# Side-chain substitutions in a minibinder for a tail fiber assembly protein

The target was a tail fiber assembly protein: MISNKKYADLAAKANAENKVIYKHKNGEYELVDQLTYQTCSYVNSEWIEDATKKAAYQQKIINMNKLTLSNLLDEANNKISILQDAIDLDMQADNEEERIKEWKRYRILLTRIDIKNTNIKFPPKPN

The starting binder was: MSIFKRQVKNFIKGVKKQLKYYQKHSPKPELVKVFKQAIEKAERELKEVKDQDALALLIRLVFFFENLPEQL

Every structure and every effect on binding described here was predicted by computation, and none was measured.

## 1. Q71M

Binder Q71, in helix 3, lay against target Y7 and I21, hydrogen bonding to Y7 and to the I21 backbone. Computed against the starting design, Q71M came out about flat for binding, so the start remained the incumbent.

Methionine found no lasting partner, while binder L55 gained contact with target T68. The glutamine's hydrogen bonds seemed dispensable in this setting, or their loss was offset elsewhere.

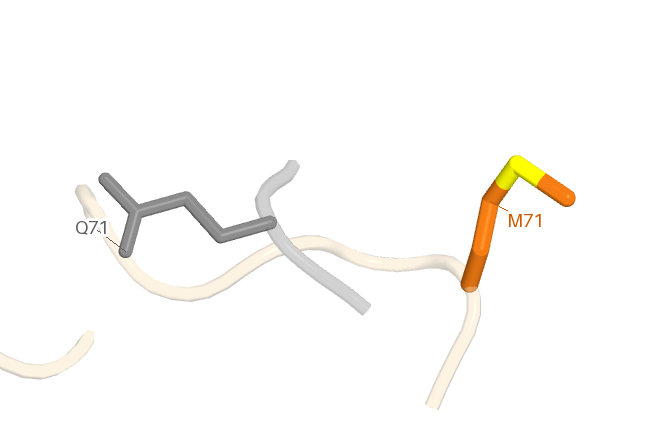
Q71M, with the old side chain gray and the new one orange; target residues, blue in the close-ups, are too distant to appear here. Here and below, any dashes link polar atoms that lie close in one sampled model; some don't hold up in repeat predictions, and the text doesn't count them.

## 2. K41V

From helix 2, binder K41 rested against target N15 and hydrogen bonded to N18. Introducing K41V was expected to make binding weaker.

The variant could not be placed reliably on the target, so its contacts were unknown. Valine is short and has no side-chain hydrogen bond donor, which plausibly made it a poor partner for these asparagines.

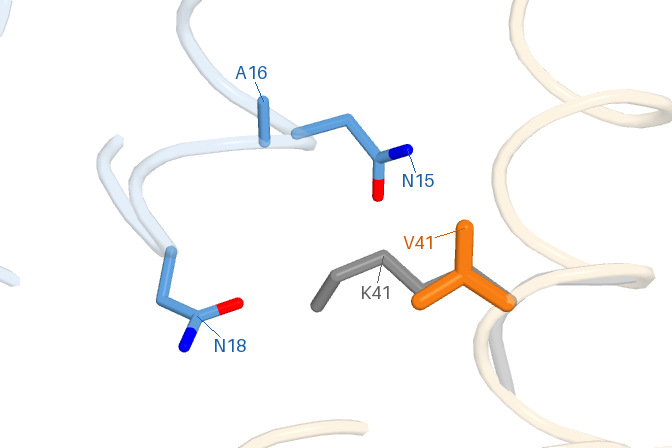
K41V, overlaid on the earlier design's pose beside target N15, A16 and N18.

## 3. I3V

Binder I3, in helix 1, sat against target N71 and L72. Binding was modelled for I3V, and the substitution helped. This variant became the incumbent.

Valine kept the same partners with one carbon fewer. The smaller branched side chain may have fitted the target helix more comfortably, though the contacts alone did not explain the gain.

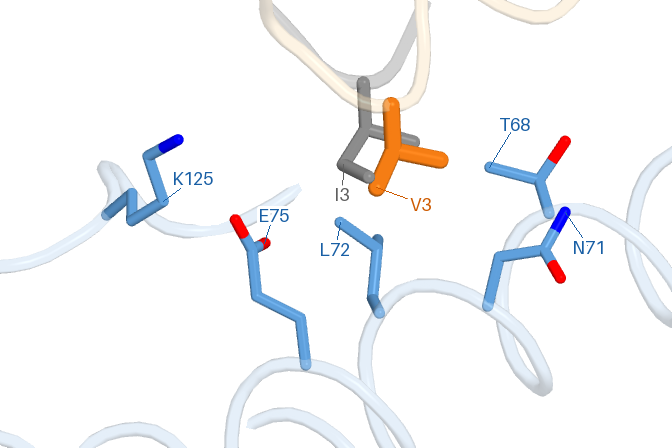
I3V among target T68, N71, L72, E75 and K125.

## 4. E30F

Binder E30, in helix 2, only grazed target N4, K5 and A8. What E30F did, in the prediction, was reduce binding sharply.

Phenylalanine merely brushed target N4, and binder Q7 and R60 lost their hydrogen bonds to target T68 and Q34, respectively. The substitution probably left a greasy ring exposed while removing a useful negative charge near target K5.

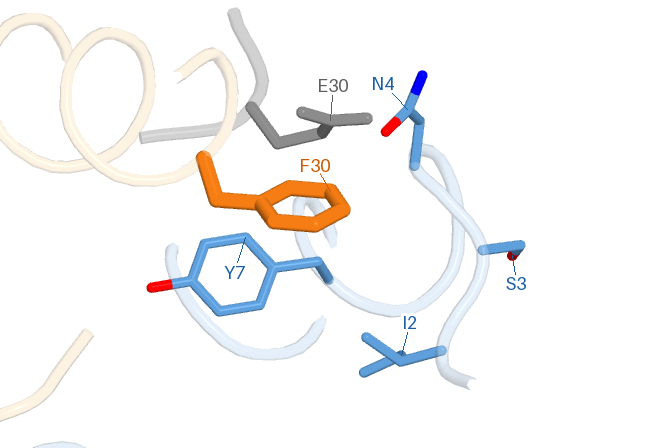
E30F near target I2, S3, N4 and Y7.

## 5. V3F

The incumbent's V3 touched target N71 and L72. With V3F installed, the design was predicted to be an inferior binder.

The ring reached only target N71, and the binder shifted. Binder D51 gained a salt bridge to target K125, but binder F4 left target L72 and F122, and binder Q7 lost its hydrogen bond to target T68. Phenylalanine was probably too bulky to let helix 1 sit as before.

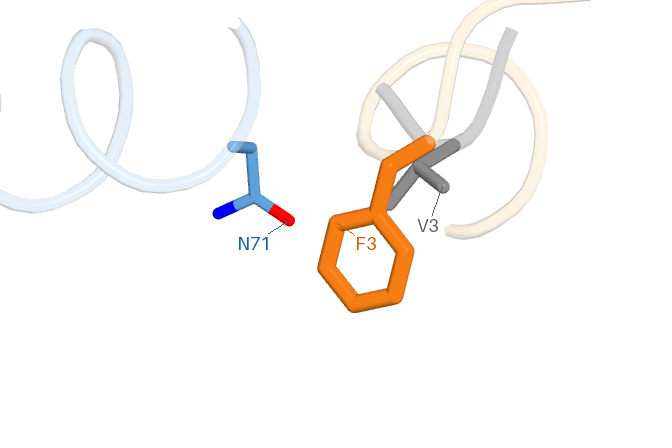
V3F beside target N71.

## 6. A38N

Binder A38, in helix 2, made only glancing contact with target N15. The A38N variant seemed, in the model, to bind far less strongly than the incumbent.

Asparagine hydrogen bonded to target N15, but hydrogen bonds from the binder's R60 backbone to target Q34 and from binder N67 to target Y37 disappeared. Accommodating the new bond may have disturbed the seating of helix 3.

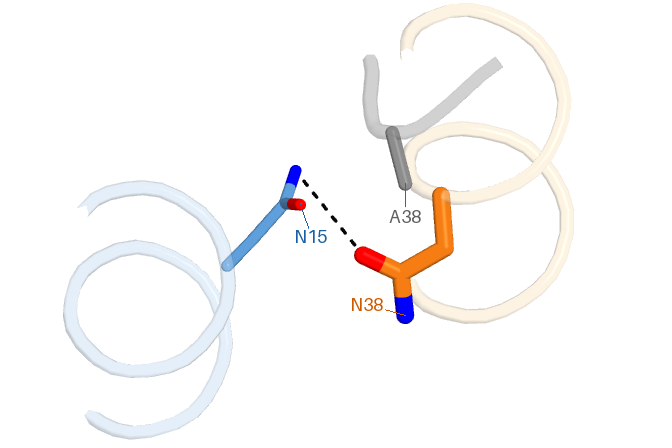
A38N facing target N15.

## 7. A38L

A38L replaced the same alanine, at the fringe of target N15, with a larger hydrophobic residue. Computed against the incumbent, it was strongly negative for binding.

Leucine pressed against target N15, while binder K41 lost its hydrogen bonds to target N18 and the N15 backbone, and binder V34 left target A11. Since polar and nonpolar replacements both fared badly here, size was a plausible problem in this incumbent.

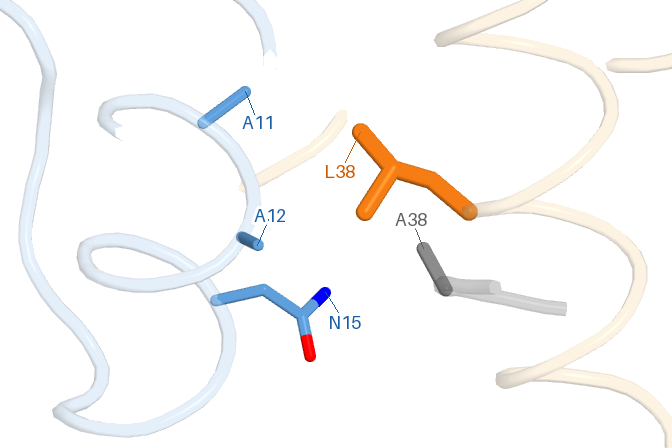
A38L alongside target A11, A12 and N15.

## 8. V34F

Binder V34, in helix 2, covered a patch formed by target A8, A11 and A12. When binding was computed for V34F, the substitution hurt badly.

The ring kept target A11 but otherwise extended to A14, N15 and I21, and binder F64 and N67 lost touch with target N15 and V20, respectively. Alanines let helices approach closely, so this patch likely suited a compact side chain, whereas a ring intruded on its neighbours.

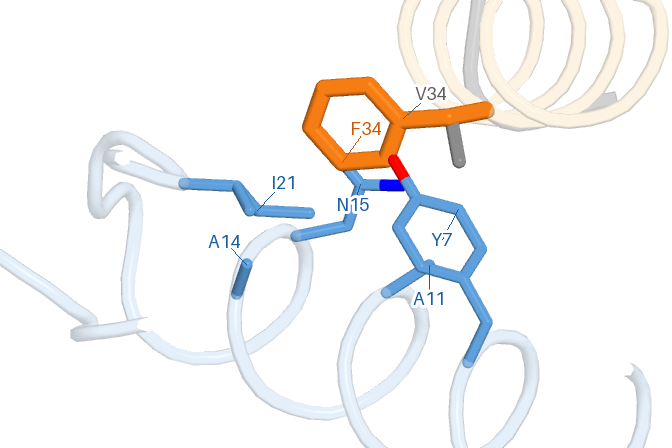
V34F with target Y7, A11, A14, N15 and I21.

## 9. R60T

Binder R60, in helix 3, lay against target N18 and Q34, hydrogen bonding to N18 and, through its backbone, to Q34. The predicted effect of R60T was a steep drop in binding.

Threonine held no persistent contact, and the binder's distant helix 1 loosened, with V3 leaving target L72 and Q7 leaving target T68. Arginine's reach was probably needed to span the gap to these polar residues.

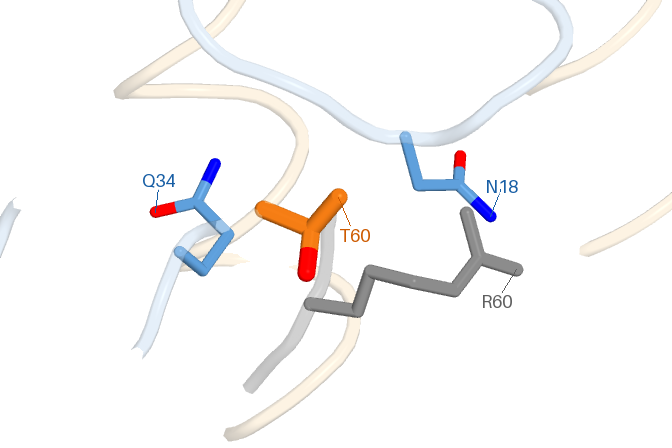
R60T near target N18 and Q34.

## 10. R60D

R60D exchanged the same arginine, the partner of target N18 and Q34, for a short acidic residue. With it installed, the binder was expected to be far inferior.

Aspartate only skimmed target Q34, and the binder moved, bringing its D51 close to the similarly charged target E75. Because neutral threonine had also fared badly, lost length and hydrogen bonding seemed a better explanation than negative charge alone.

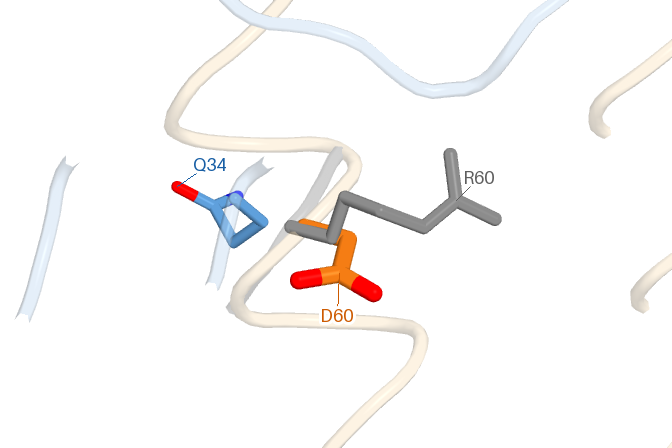
R60D beside target Q34.

## 11. F63S

Binder F63, in helix 3, nestled against target Q38, Y57 and K60. The F63S variant appeared in the prediction to bind about as strongly as the incumbent, which stayed in place.

The binder repositioned, letting serine touch target V20 and Y37 and hydrogen bond to Q34 and Q38. These contacts may have compensated for the missing ring, but the tie said little about serine in the original pose.

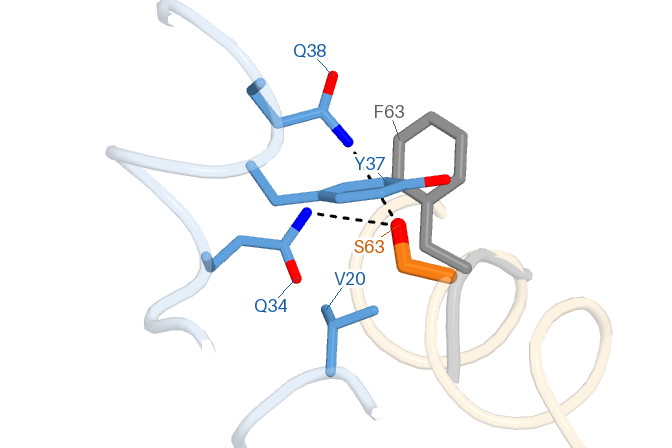
F63S among target V20, Q34, Y37 and Q38.

## 12. L55H

Binder L55, in helix 3, leaned on target F122. The L55H variant was predicted to bind more strongly than the incumbent and replaced it, carrying I3V along.

Histidine kept target F122, added contact with M64 and T68, and hydrogen bonded to N65 and T68. Binder Q7 also gained a hydrogen bond to target N71, although some involving binder K41, R60 and N67 were lost. A flat ring with polar nitrogens likely suited this partly greasy, partly polar surface better than leucine did.

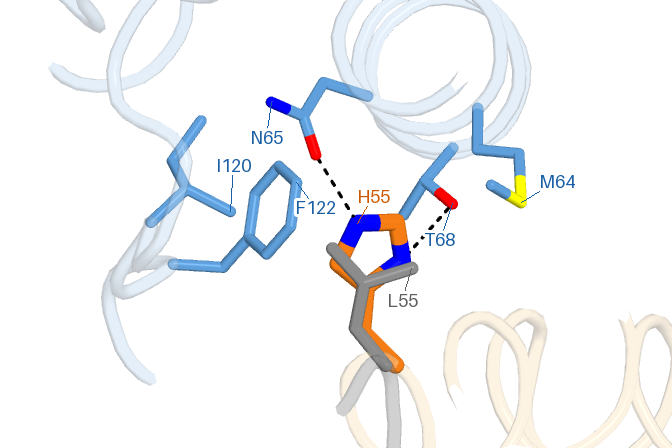
L55H with target M64, N65, T68, I120 and F122.

## 13. F63W

Binder F63 now touched target Q34, Q38, Y57, K60, I61 and M64. Computed against the new incumbent, F63W was negative for binding.

Tryptophan retained target Q38, Y57 and K60 but lost the rest, including a backbone hydrogen bond to Q34. The larger ring apparently could not settle as fully into the site.

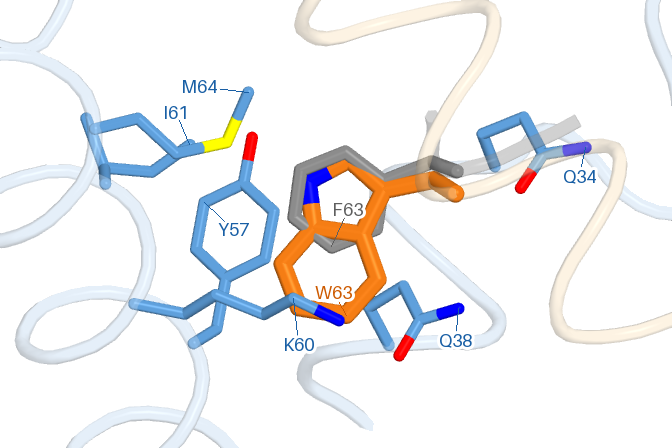
F63W among target Q34, Q38, Y57, K60, I61 and M64.

## 14. A38N with H55 present

Binder A38 still only brushed target N15. Adding A38N to this incumbent was expected to make binding little different, and it was not kept.

Asparagine lay against target N15 and hydrogen bonded to it, while binder K41 regained its bond to the N15 backbone. The helix 3 hydrogen bonds lost in variant 6 were already absent, which may explain why the same substitution now cost so little.

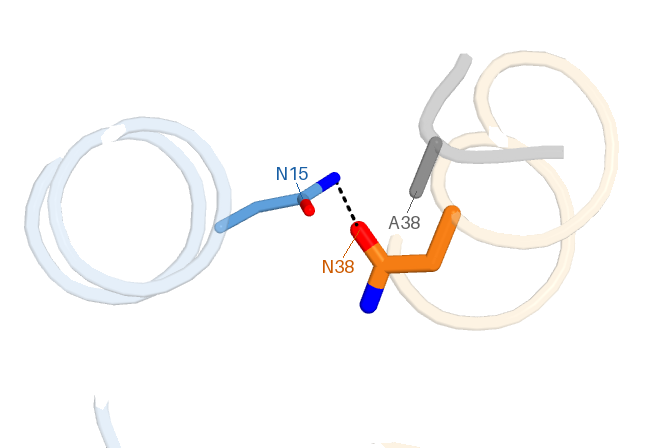
A38N next to target N15.

## 15. N67W

Binder N67, in helix 3, scarcely reached target V20 and Y37. Binding was modelled for N67W, which helped, so it joined I3V and L55H in the incumbent.

Tryptophan spread across target V20, I21 and Y37, and binder K41 recovered its hydrogen bond to the target N15 backbone. The broad ring probably buried a hydrophobic patch that asparagine had left largely uncovered.

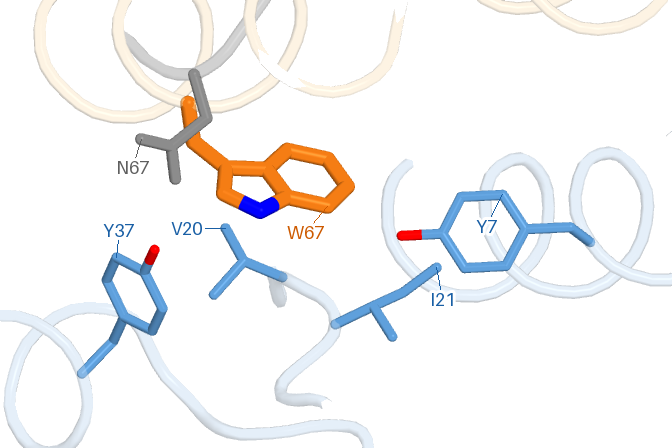
N67W with target Y7, V20, I21 and Y37.

## 16. K41Q

Binder K41 now lay along target N15, hydrogen bonding to its backbone and to N18. What K41Q did was reduce predicted binding.

Glutamine made no stable contact, and binder R60 also lost its hydrogen bond to target N18. Together with K41V, this suggested that the position needed lysine's length, its charge or both.

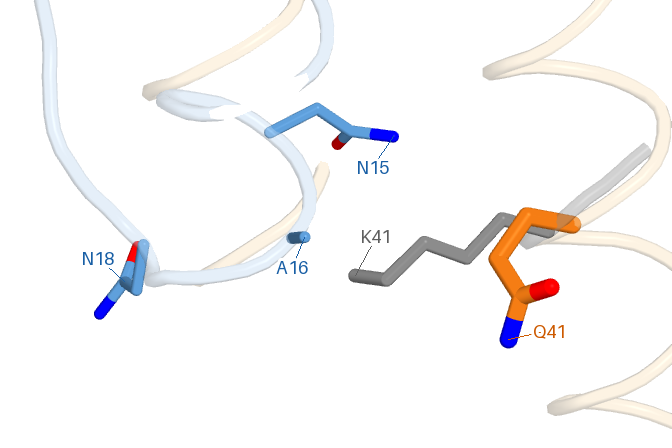
K41Q near target N15, A16 and N18.

## 17. Q71V

Binder Q71 touched target Y7 and hydrogen bonded to it. With Q71V installed, the design was modelled as an inferior binder.

Valine kept the contact without the hydrogen bond. Methionine had lost that bond at no evident cost in the starting design, so perhaps it mattered more now, or valine's branching suited the end of the helix poorly.

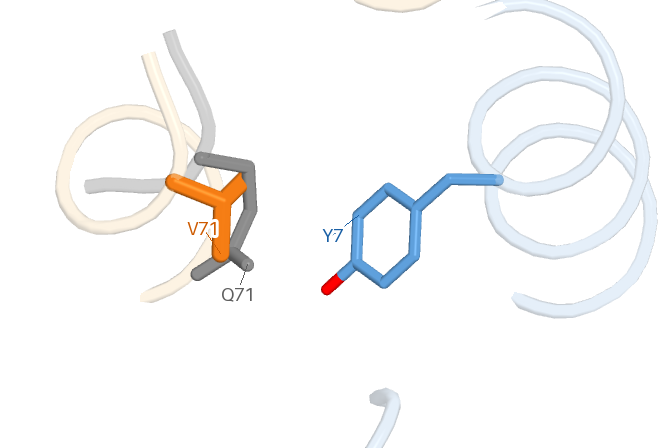
Q71V beside target Y7.

## 18. V3F with H55 and W67 present

Binder V3 now rested against target N71, L72 and E75. The V3F variant again seemed, by computation, to bind less strongly than the incumbent.

Phenylalanine touched target T68 and N71, while binder Q7 lost its packing against T68 and its hydrogen bond to N71. The ring likely crowded Q7, and a new salt bridge from binder D53 to target K121 apparently did not compensate.

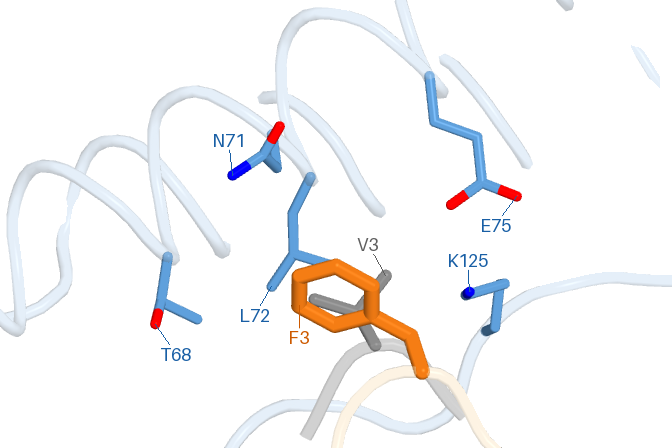
V3F among target T68, N71, L72, E75 and K125.

## The best design

The best design combined I3V, L55H and N67W. It ranked far above the start in predicted binding, and its interface was modelled with confidence.

Its sequence was: MSVFKRQVKNFIKGVKKQLKYYQKHSPKPELVKVFKQAIEKAERELKEVKDQDAHALLIRLVFFFEWLPEQL

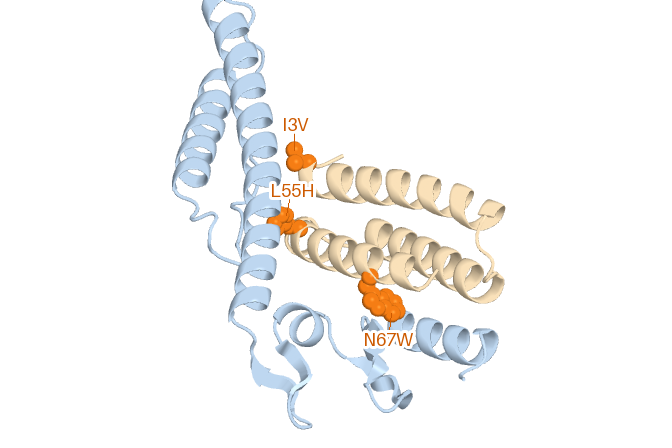
The final complex, with the target pale blue, the binder pale orange and the side chains that differ from the start as orange spheres.

## What this target wants from a binder

On binder helix 1, the predictions favored a small branched residue at position 3, facing target N71, L72 and E75. Beside it, binder F4 covered target T68, L72 and F122, and binder Q7 hydrogen bonded to target T68 and N71, though neither binder position was varied.

On helix 2, they favored compact V34 against the target's alanine patch and long, positive K41 reaching target N15 and N18. Neither replacement improved on alanine at binder position 38.

On helix 3, they favored a polar ring at 55 for target M64, N65, T68 and F122, arginine at 60 for target N18, and a broad aromatic at 67 for target V20, I21 and Y37. Phenylalanine suited position 63 better than tryptophan, although serine tied in a shifted pose. Binder Q71 was worth keeping against target Y7, and the untested binder E66 formed a salt bridge with target K60.

The predictions argued against shortening binder K41 or R60, and against phenylalanine at binder positions 3, 30 and 34. Added bulk was favored where a matching surface lay uncovered, and tended to cost predicted binding where it displaced existing contacts.